User: This is a 71-residue minibinder against a bacterial ribosomal RNA small subunit methyltransferase E.

Target sequence: MEEHFFHIHPDNLDHNQFTLSKEETQHFLKSLRGKKGDSLWLLDGLGTAYEGTVSGINGKSVSGIIKQVHPSYGESDYEIHLAIGLIKGNRMDFVLEKATELGVKSIQPLLLDRCVKKKLNMDRANRIVITAAKQSGRSYFPQVRDLINMTHWLDNLRGCYKIVCRFSGKKTLANALGKARIKVCMLIGPEGDFSENEIEQMKQAHVEFISLGPRRLRSETAAIVAISNLNQLIGDEG

Starting design: MTLEEQLEVQRIAFSMFKAYYLANFGIDGSDPEEYEEKLGQLPEDPDPRSPADIYDSFYREAERLVREASQ

Backbone model:
């Protein structure tokens, strides 16, 4: 059975009744050719999913009845927060989409000293992430945070274990993690490495430098590999 | 928990979440579409908890309150 996920804002829930937004009504009626009696999945973007049945179609409005509540649907007990230096648009789009599918809780773009790209279209980035979250059935829509530099990233990381993936890293991911890490903040290093100033800042902050293997990976590849490995190392042992 | 109780948990949790964001970020919760849009644009929070963490904390508290009221 093909599952169809719709965004529902909590204020559009009234007791056990839901009402789709204008946009999601069009999605249901036009794109999916939906009708009364159809089942659908609703994601609030805050960590709850619902199963519902359409009970009313009134012109441009679709409403129905919630049958089941699924807290934390499509979400892990642990948190991976991805930081990555800006890269070219289509490569950045790939990271946004796939990191979301792999379960990251936030994406922090960084303006690193050696970045060529200086800006990110935040509206586009958020649309990619929300679409990927809906398509993968995540009840939480991760945030793409405003662009910051290395100093701000290090200053704002509280309550998480800091890992930096770098070709010249000295530990494997497994060796760096141990068993007690439930919130990980991970920076994917650029292909051309960090500046000397950035490396010094990270050393002073006592980050763990890790290597993902003996080959240089493109940043988007490194991100996907690292997140996938974290999901295995943290999630499967839970 | 019954379906009605689970929906009440959600309503309470979201109410607390909106109040938290108003108190800490100055985000007006009166327009749900504007509120939701701004969640993706929040500046770095000195408190390292993610919005998911914050919401989950309120969800667990709401769940406890609903269970106690049902006993």
């Amino acid at each position: 059975m093909e599952e169809h996920f719709f965004h529902i804002h909590p204020d559009n829930l009234d007791h056990n009744q839901f009402t789709l937004s204008k946009e999601e009504t069009q999605h249901f009626l036009k794109s999916l050719r939906g009708k009364k009696g159809d089942s659908l999945w609703l994601l609030d973007g805050l960590g709850t999913a619902y199963e519902g049945t359409v009970s009313g179609i009134n012109g441009k409005s679709v409403s129905g009845i919630i049958k089941q509540v699924h807290p934390s649907y499509g979400e892990s007990d642990y948190e991976i927060h991805l930081a990555i230096g800006l890269i070219k648009g289509n490569r950045m789009d790939f990271v946004l989409e796939k990191a979301t599918e792999l379960g990251v809780k936030s994406i922090q773009p960084l303006l690193l000293d050696r970045c060529v790209k200086k800006k990110l279209n935040m509206d586009r980035a958020n649309r990619i992430v929300i679409t990927a979250a809906k398509q993968s059935g995540r009840s939480y829509f991760p945030q793409v945070r405003d662009l910051i530099n290395m100093t701000h990233w290090l200053d704002n990381l509280r309550g998480c274990y800091k890992i930096v993936c770098r070709f010249s890293g000295k530990k494997t991911l497994a060796n760096a993690l141990g068993k007690a890490r439930i919130k990980v903040c991970m920076l994917i290093g650029p292909e051309g490495d960090f500046s000397e100033n950035e490396i010094e800042q990270m050393k002073q902050a006592h980050v763990e430098f890790i290597s993902l293997g003996p080959r240089r990976l493109r940043s988007e590849t490194a991100a996907i590999v690292a997140i996938s490995n974290l999901n295995q190392l943290i999630g499967d042992e839970g | 928990m019954t379906l009605e109780e689970q929906l009440e948990v959600q309503r309470i949790a979201f109410s607390m979440f909106k109040a938290y964001y108003l108190a800490n970020f100055g985000i007006d919760g009166s327009d749900p579409e504007e509120y939701e849009e701004k969640l993706g644009q929040l500046p770095e929070d000195p408190d390292p908890r993610s919005p998911a963490d914050i919401y989950d904390s309120f969800y667990r508290e709401a769940e406890r309150l609903v269970r106690e009221a049902s006993q």

How does it sit on the target?

Reply: The structures and binding effects here all come from a model, with nothing measured in an experiment.

On binder helix 1, L3, Q6, L7 and Q10 cover a patch formed by target N16, Y50 and the strand from I66 to V69. Binder F14 and F17 meet target L46, and binder K18 forms a salt bridge with target D11. Helix 2 lies by target H7 and H9. Helix 3 sets A52, Y55 and Y59 against target Y140, L46 and P71 respectively.

Each design is compared with the template, meaning the best design so far.

User: What does E44D do?

Reply: It is predicted to be neutral. Binder E44, in a loop, only grazes target N156, and the shorter aspartate has no lasting contact, so little is at stake. The starting design remains the template.

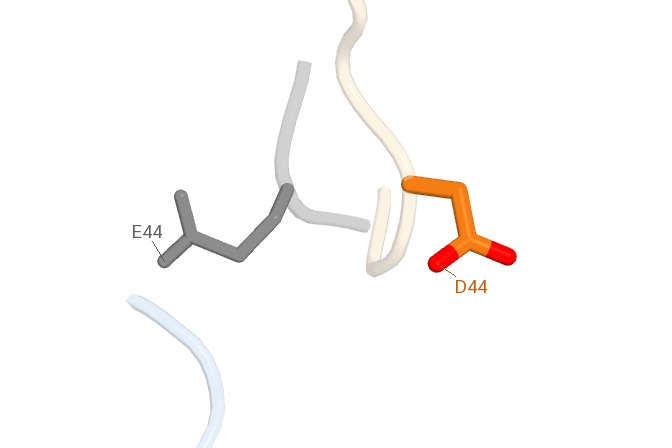
E44D, with the old side chain gray and the new one orange; target residues, blue in close-ups, are too distant to appear here. Only one of the repeated predictions is pictured each time, with dashes for its possible hydrogen bonds; the text counts only contacts that most of the models share.

User: And L3W, in helix 1?

Reply: Predicted affinity falls, so leucine stays. Binder L3 rests against target I66, K67 and Q68, whereas the tryptophan design cannot be placed reliably. The large ring may fit poorly against this strand, though that is only an inference.

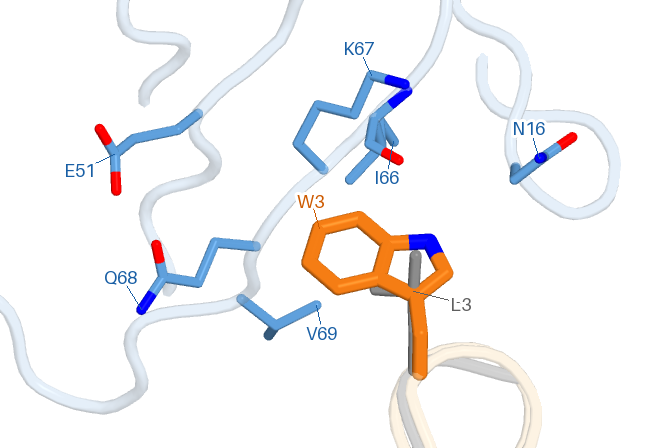
L3W overlaid on the template's pose, near target I66, K67, Q68 and V69.

User: How about D56F, in helix 3?

Reply: Predicted affinity holds about level. Binder D56 brushes target S72, while phenylalanine lies against target G47. The new nonpolar contact brings no evident benefit, and the change is left out.

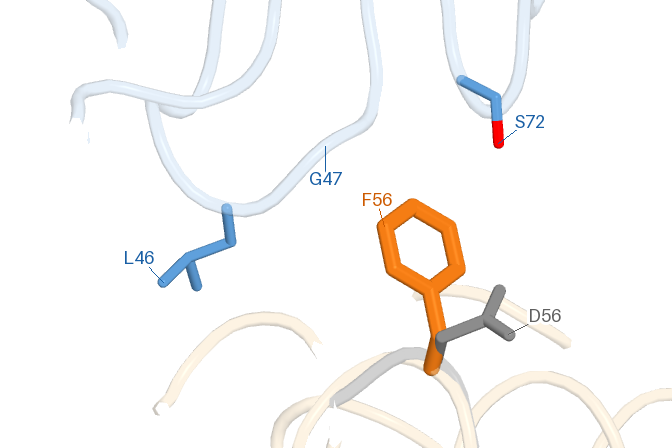
D56F beside target L46, G47 and S72.

User: What happens with P46W?

Reply: By the model, this design is about as likely to bind as the template, which stays. Neither residue at this binder loop position holds on to the target. Binder Y59 loses its contact with target P71, at no clear cost.

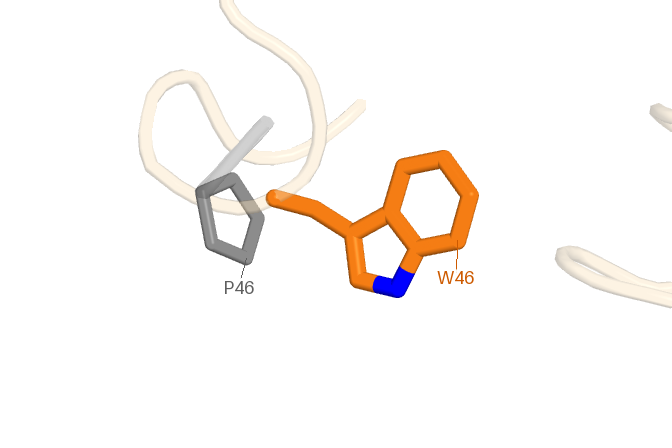
P46W with the old binder overlaid on the new pose and no target residue near enough to draw.

User: And P43Q, in the same loop?

Reply: The change is predicted to be neutral and is not kept. Binder P43 has no stable partner, whereas glutamine touches target Q143 and R145 and hydrogen-bonds to the backbone of target V144 and D146. Those bonds may merely repay the cost of shedding water and ordering a looser loop.

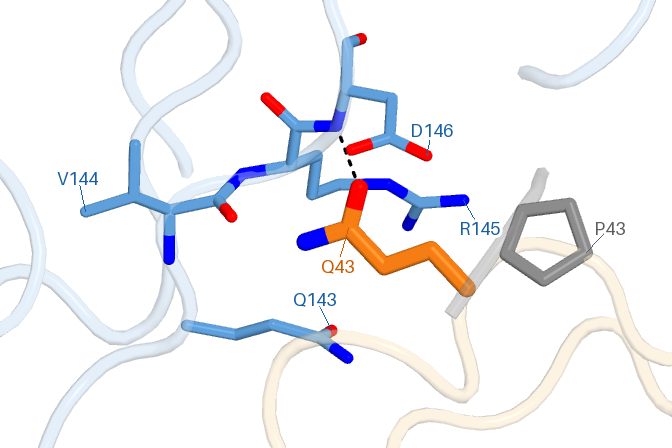
P43Q alongside target Q143, V144, R145 and D146.

User: What about Q10S, in helix 1?

Reply: Predicted affinity rises, and this design becomes the template. Binder Q10 leans on target Y50; serine keeps that contact and adds a hydrogen bond to it. Binder Y55 also gains contact with target G47 and a hydrogen bond to target T48. The smaller side chain may let both helices settle more snugly.

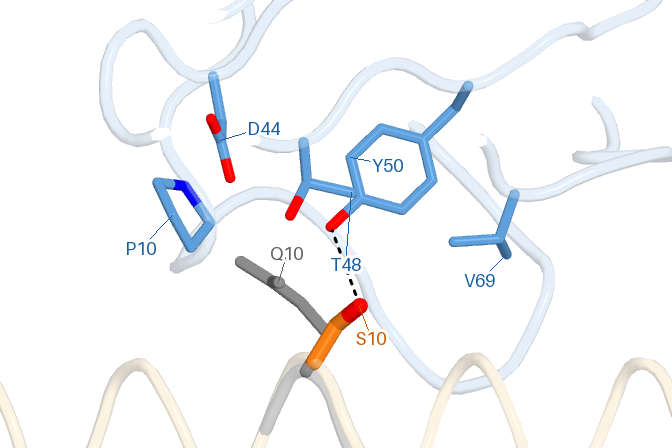
Q10S among target P10, D44, T48, Y50 and V69.

User: How does D47P fare?

Reply: It is predicted to diminish binding and is dropped. Binder D47 skims target R158, and proline has no persistent contact. Binder L39 and P51 both lose hold of target Q143, and binder Y55 leaves target G47. Proline restricts the backbone, so it may reshape the loop and disturb the flanking helices.

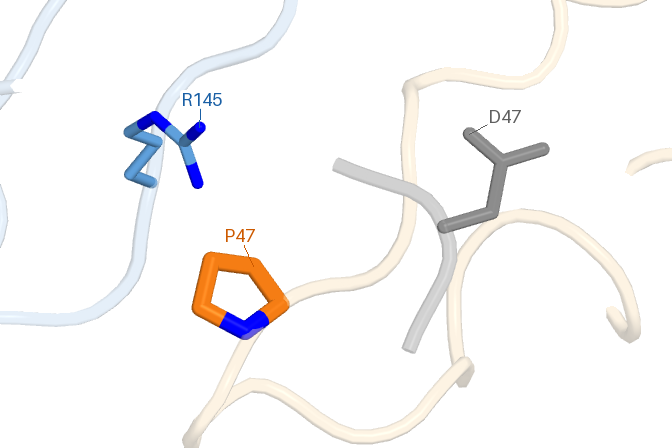
D47P near target R145, with the old binder overlaid on the new pose.

User: What does Y59F do in helix 3?

Reply: The design is less likely to bind, by the model, so tyrosine stays. Either ring rests on target P71, but with phenylalanine, binder Y55 loses its contact with target G47 and its hydrogen bond to target T48. The hydroxyl of binder Y59 may help position that neighbor.

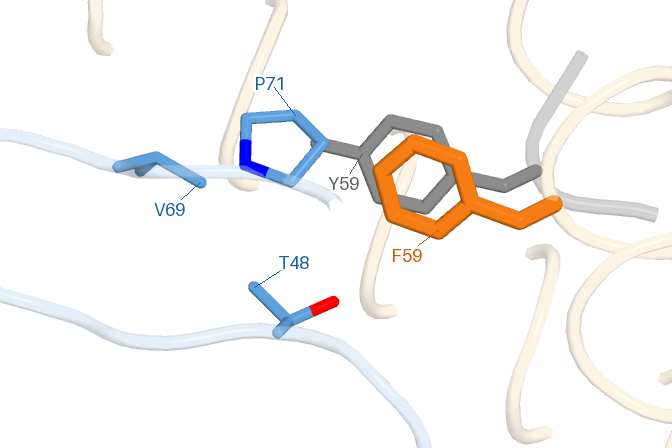
Y59F beside target T48, V69 and P71.

User: And L39Y, in helix 2?

Reply: This change is predicted to be deleterious, and the template stands. Binder L39 hydrogen-bonds through its backbone to target Q143. Tyrosine instead bonds to the backbone of target G45 and presses against target G45, L46 and F141. Meanwhile binder Y55 parts from target G47 and T48, suggesting that the two tyrosines compete around the same target loop.

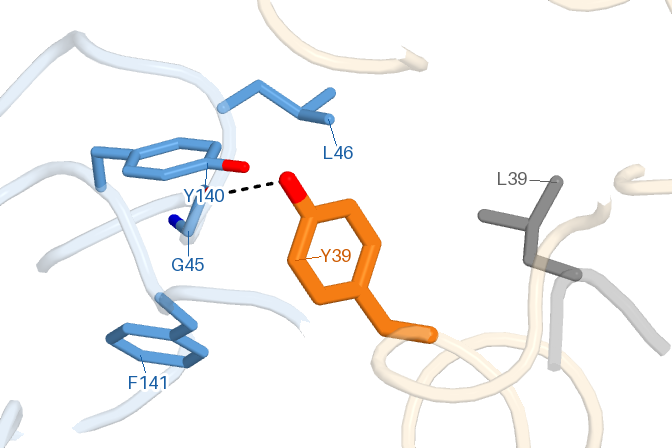
L39Y near target G45, L46, Y140 and F141, with the old binder overlaid on the new pose.

User: What comes of Q6W?

Reply: Predicted affinity falls, so it is not adopted. Binder Q6 lies against target V69, and tryptophan reaches target P71 as well, but the binder shifts. Packing is lost between binder S10 and target Y50 and between binder F17 and target L46, as is the backbone bond from binder L39 to target Q143. Making room for the ring seems to unseat other contacts.

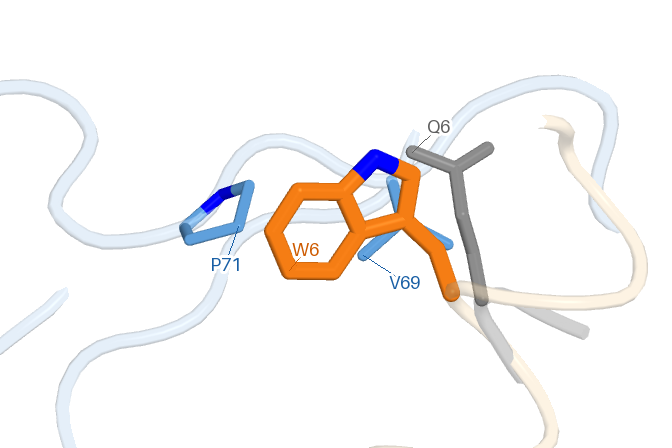
Q6W next to target V69 and P71.

User: How about Y59Q?

Reply: It is predicted to diminish binding and is set aside. Glutamine trades the ring's contact with target P71 for a hydrogen bond to target T48, and binder Q41 gains one to target D123. However, binder Y55 loses target G47 and T48, and binder S10 no longer nestles against target Y50. As with phenylalanine, the cost may lie in unsettling binder Y55.

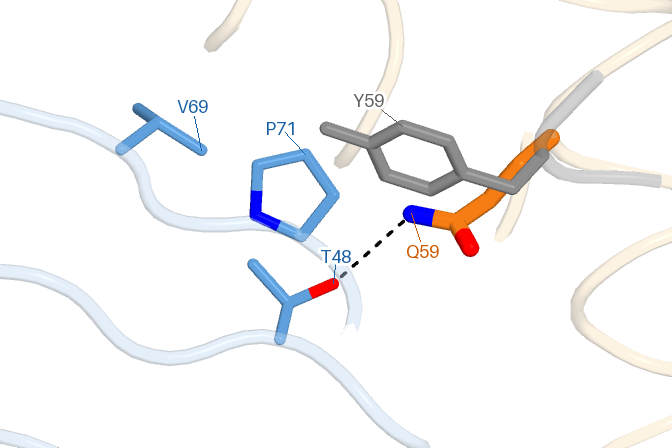
Y59Q beside target T48, V69 and P71.

User: What does D53A do in helix 3?

Reply: It is predicted to be beneficial. Binder D53 puts a negative charge close to target E79, while alanine is uncharged and only grazes it. Relief of that repulsion probably outweighs the contacts that binder L39 and P51 lose with target Q143. The template now carries Q10S/D53A.

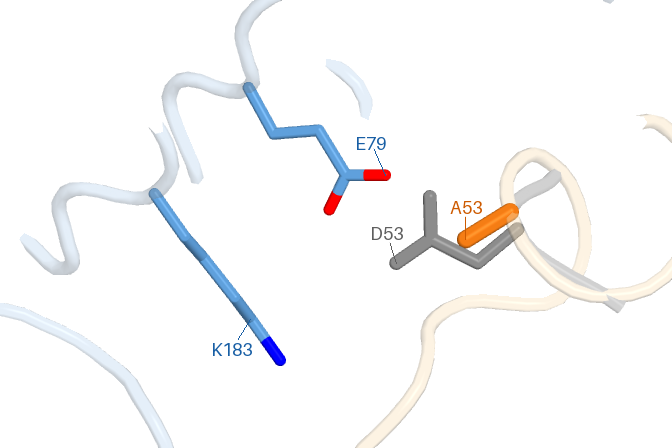
D53A near target E79 and K183.

User: And Y55Q?

Reply: Predicted affinity falls sharply, so tyrosine is retained. Binder Y55 hydrogen-bonds to target D44 and T48 while lying against target L46 and G47. Glutamine keeps only the L46 contact, and the return of binder P51 to target Q143 does not compensate. This site appears to need a broad ring with a polar tip.

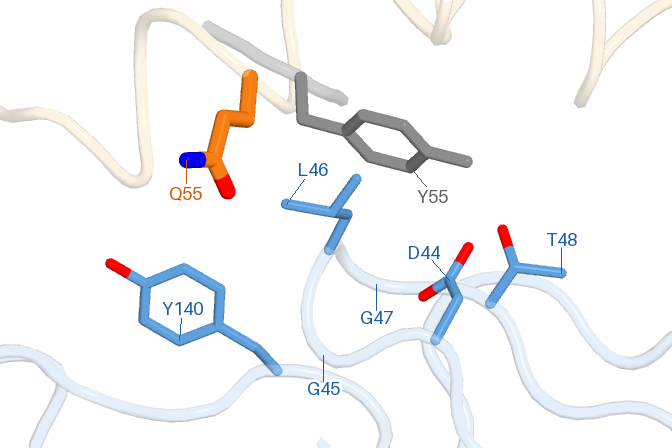
Y55Q among target D44, L46, G47, T48 and Y140.

User: What happens with E44Y?

Reply: Predicted affinity hardly moves, and the template is unchanged. Binder E44 now just brushes target R158, whereas tyrosine lies against target R145 and N156. Binder Y35 gains target L46, and binder L39 and P51 regain target Q143. The added contacts do not explain the flat result.

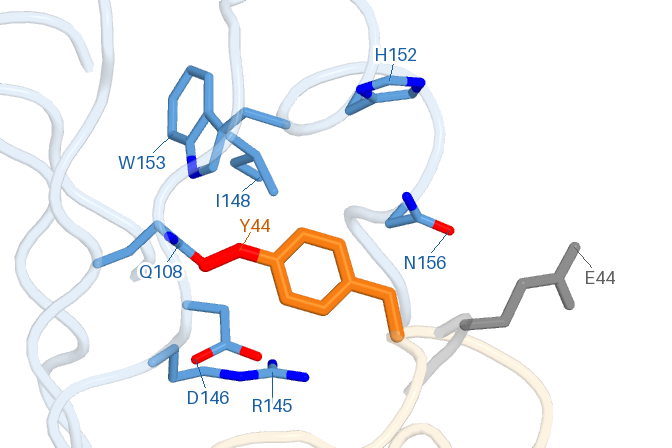
E44Y near target R145, D146, W153 and N156, with the old binder overlaid on the new pose.

User: How does Q6V fare?

Reply: By the model, the design is far less likely to bind, so glutamine stays. Binder Q6 contacts target V69, but the valine design has no dependable placement to compare. Valine's branching suits helices poorly, which could contribute. Since tryptophan is also disfavored, glutamine's slim, flexible, polar side chain may be what fits.

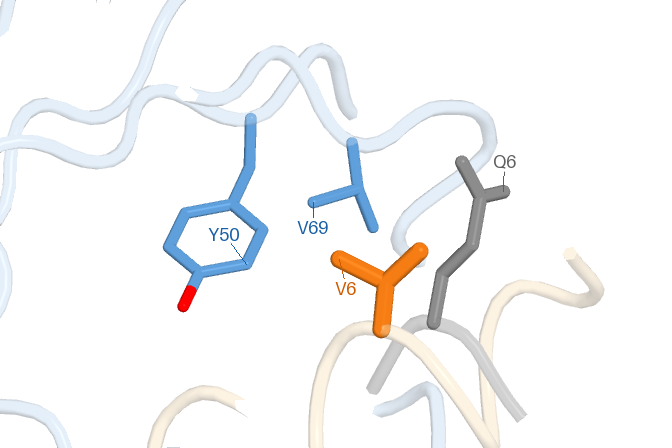
Q6V overlaid on the template's pose, near target Y50 and V69.

User: What about G29L?

Reply: It is predicted to boost binding greatly and joins the template. Binder G29, in a loop, has no settled contact, while L29 hydrogen-bonds through its backbone to target H9. Binder F14 gains contact with target D11, and binder Y35 bonds to target H7 and rests on target H9, though binder P48 loses its backbone bond to target K183. Because leucine's own contact uses the backbone, the benefit may come from steadying a flexible loop.

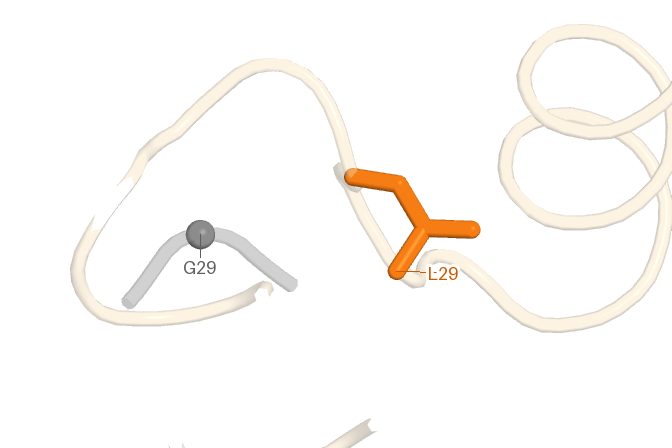
G29L with the old binder overlaid on the new pose and no target residue near enough to draw.

User: Which design is best overall?

Reply: Q10S/D53A/G29L has a predicted affinity far above that of the start, with a confidently modelled interface.

Its sequence is: MTLEEQLEVSRIAFSMFKAYYLANFGIDLSDPEEYEEKLGQLPEDPDPRSPAAIYDSFYREAERLVREASQ

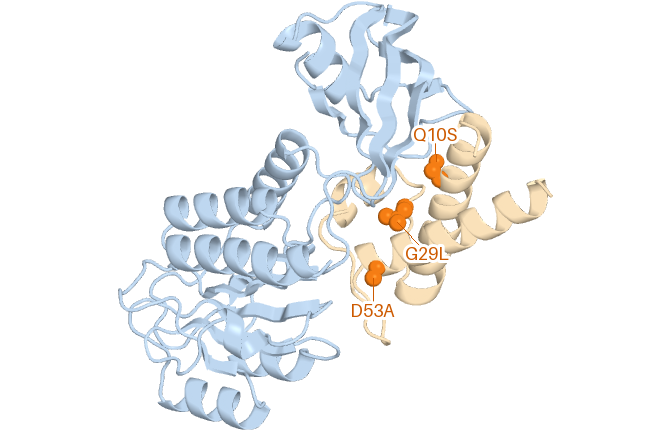
The whole final complex, with the target pale blue, the binder pale orange and the side chains of Q10S/D53A/G29L as orange spheres.

User: What does this target want from a binder?

Reply: The predictions favor aromatic side chains around target L46, supplied by binder F14, F17 and Y55. Of these, only Y55 is varied, and its ring and hydrogen bonds to target D44 and T48 appear central. Tyrosine is also preferred at binder position 59, apparently to support it.

Along helix 1, they favor leucine at 3, glutamine at 6 and a small hydrogen-bonding serine at 10, facing target Y50. Binder L7 and the salt bridge from binder K18 to target D11 persist, though neither is probed. Elsewhere in the binder, uncharged alanine is preferred at 53, near target E79, and leucine over glycine at 29.

They disfavor tryptophan at binder position 3 or 6, valine at 6, tyrosine at 39 and proline at 47. New contacts from binder positions 43, 44 and 56 bring no clear predicted gain, and every design that pulls binder Y55 away from target G47 has lower predicted affinity.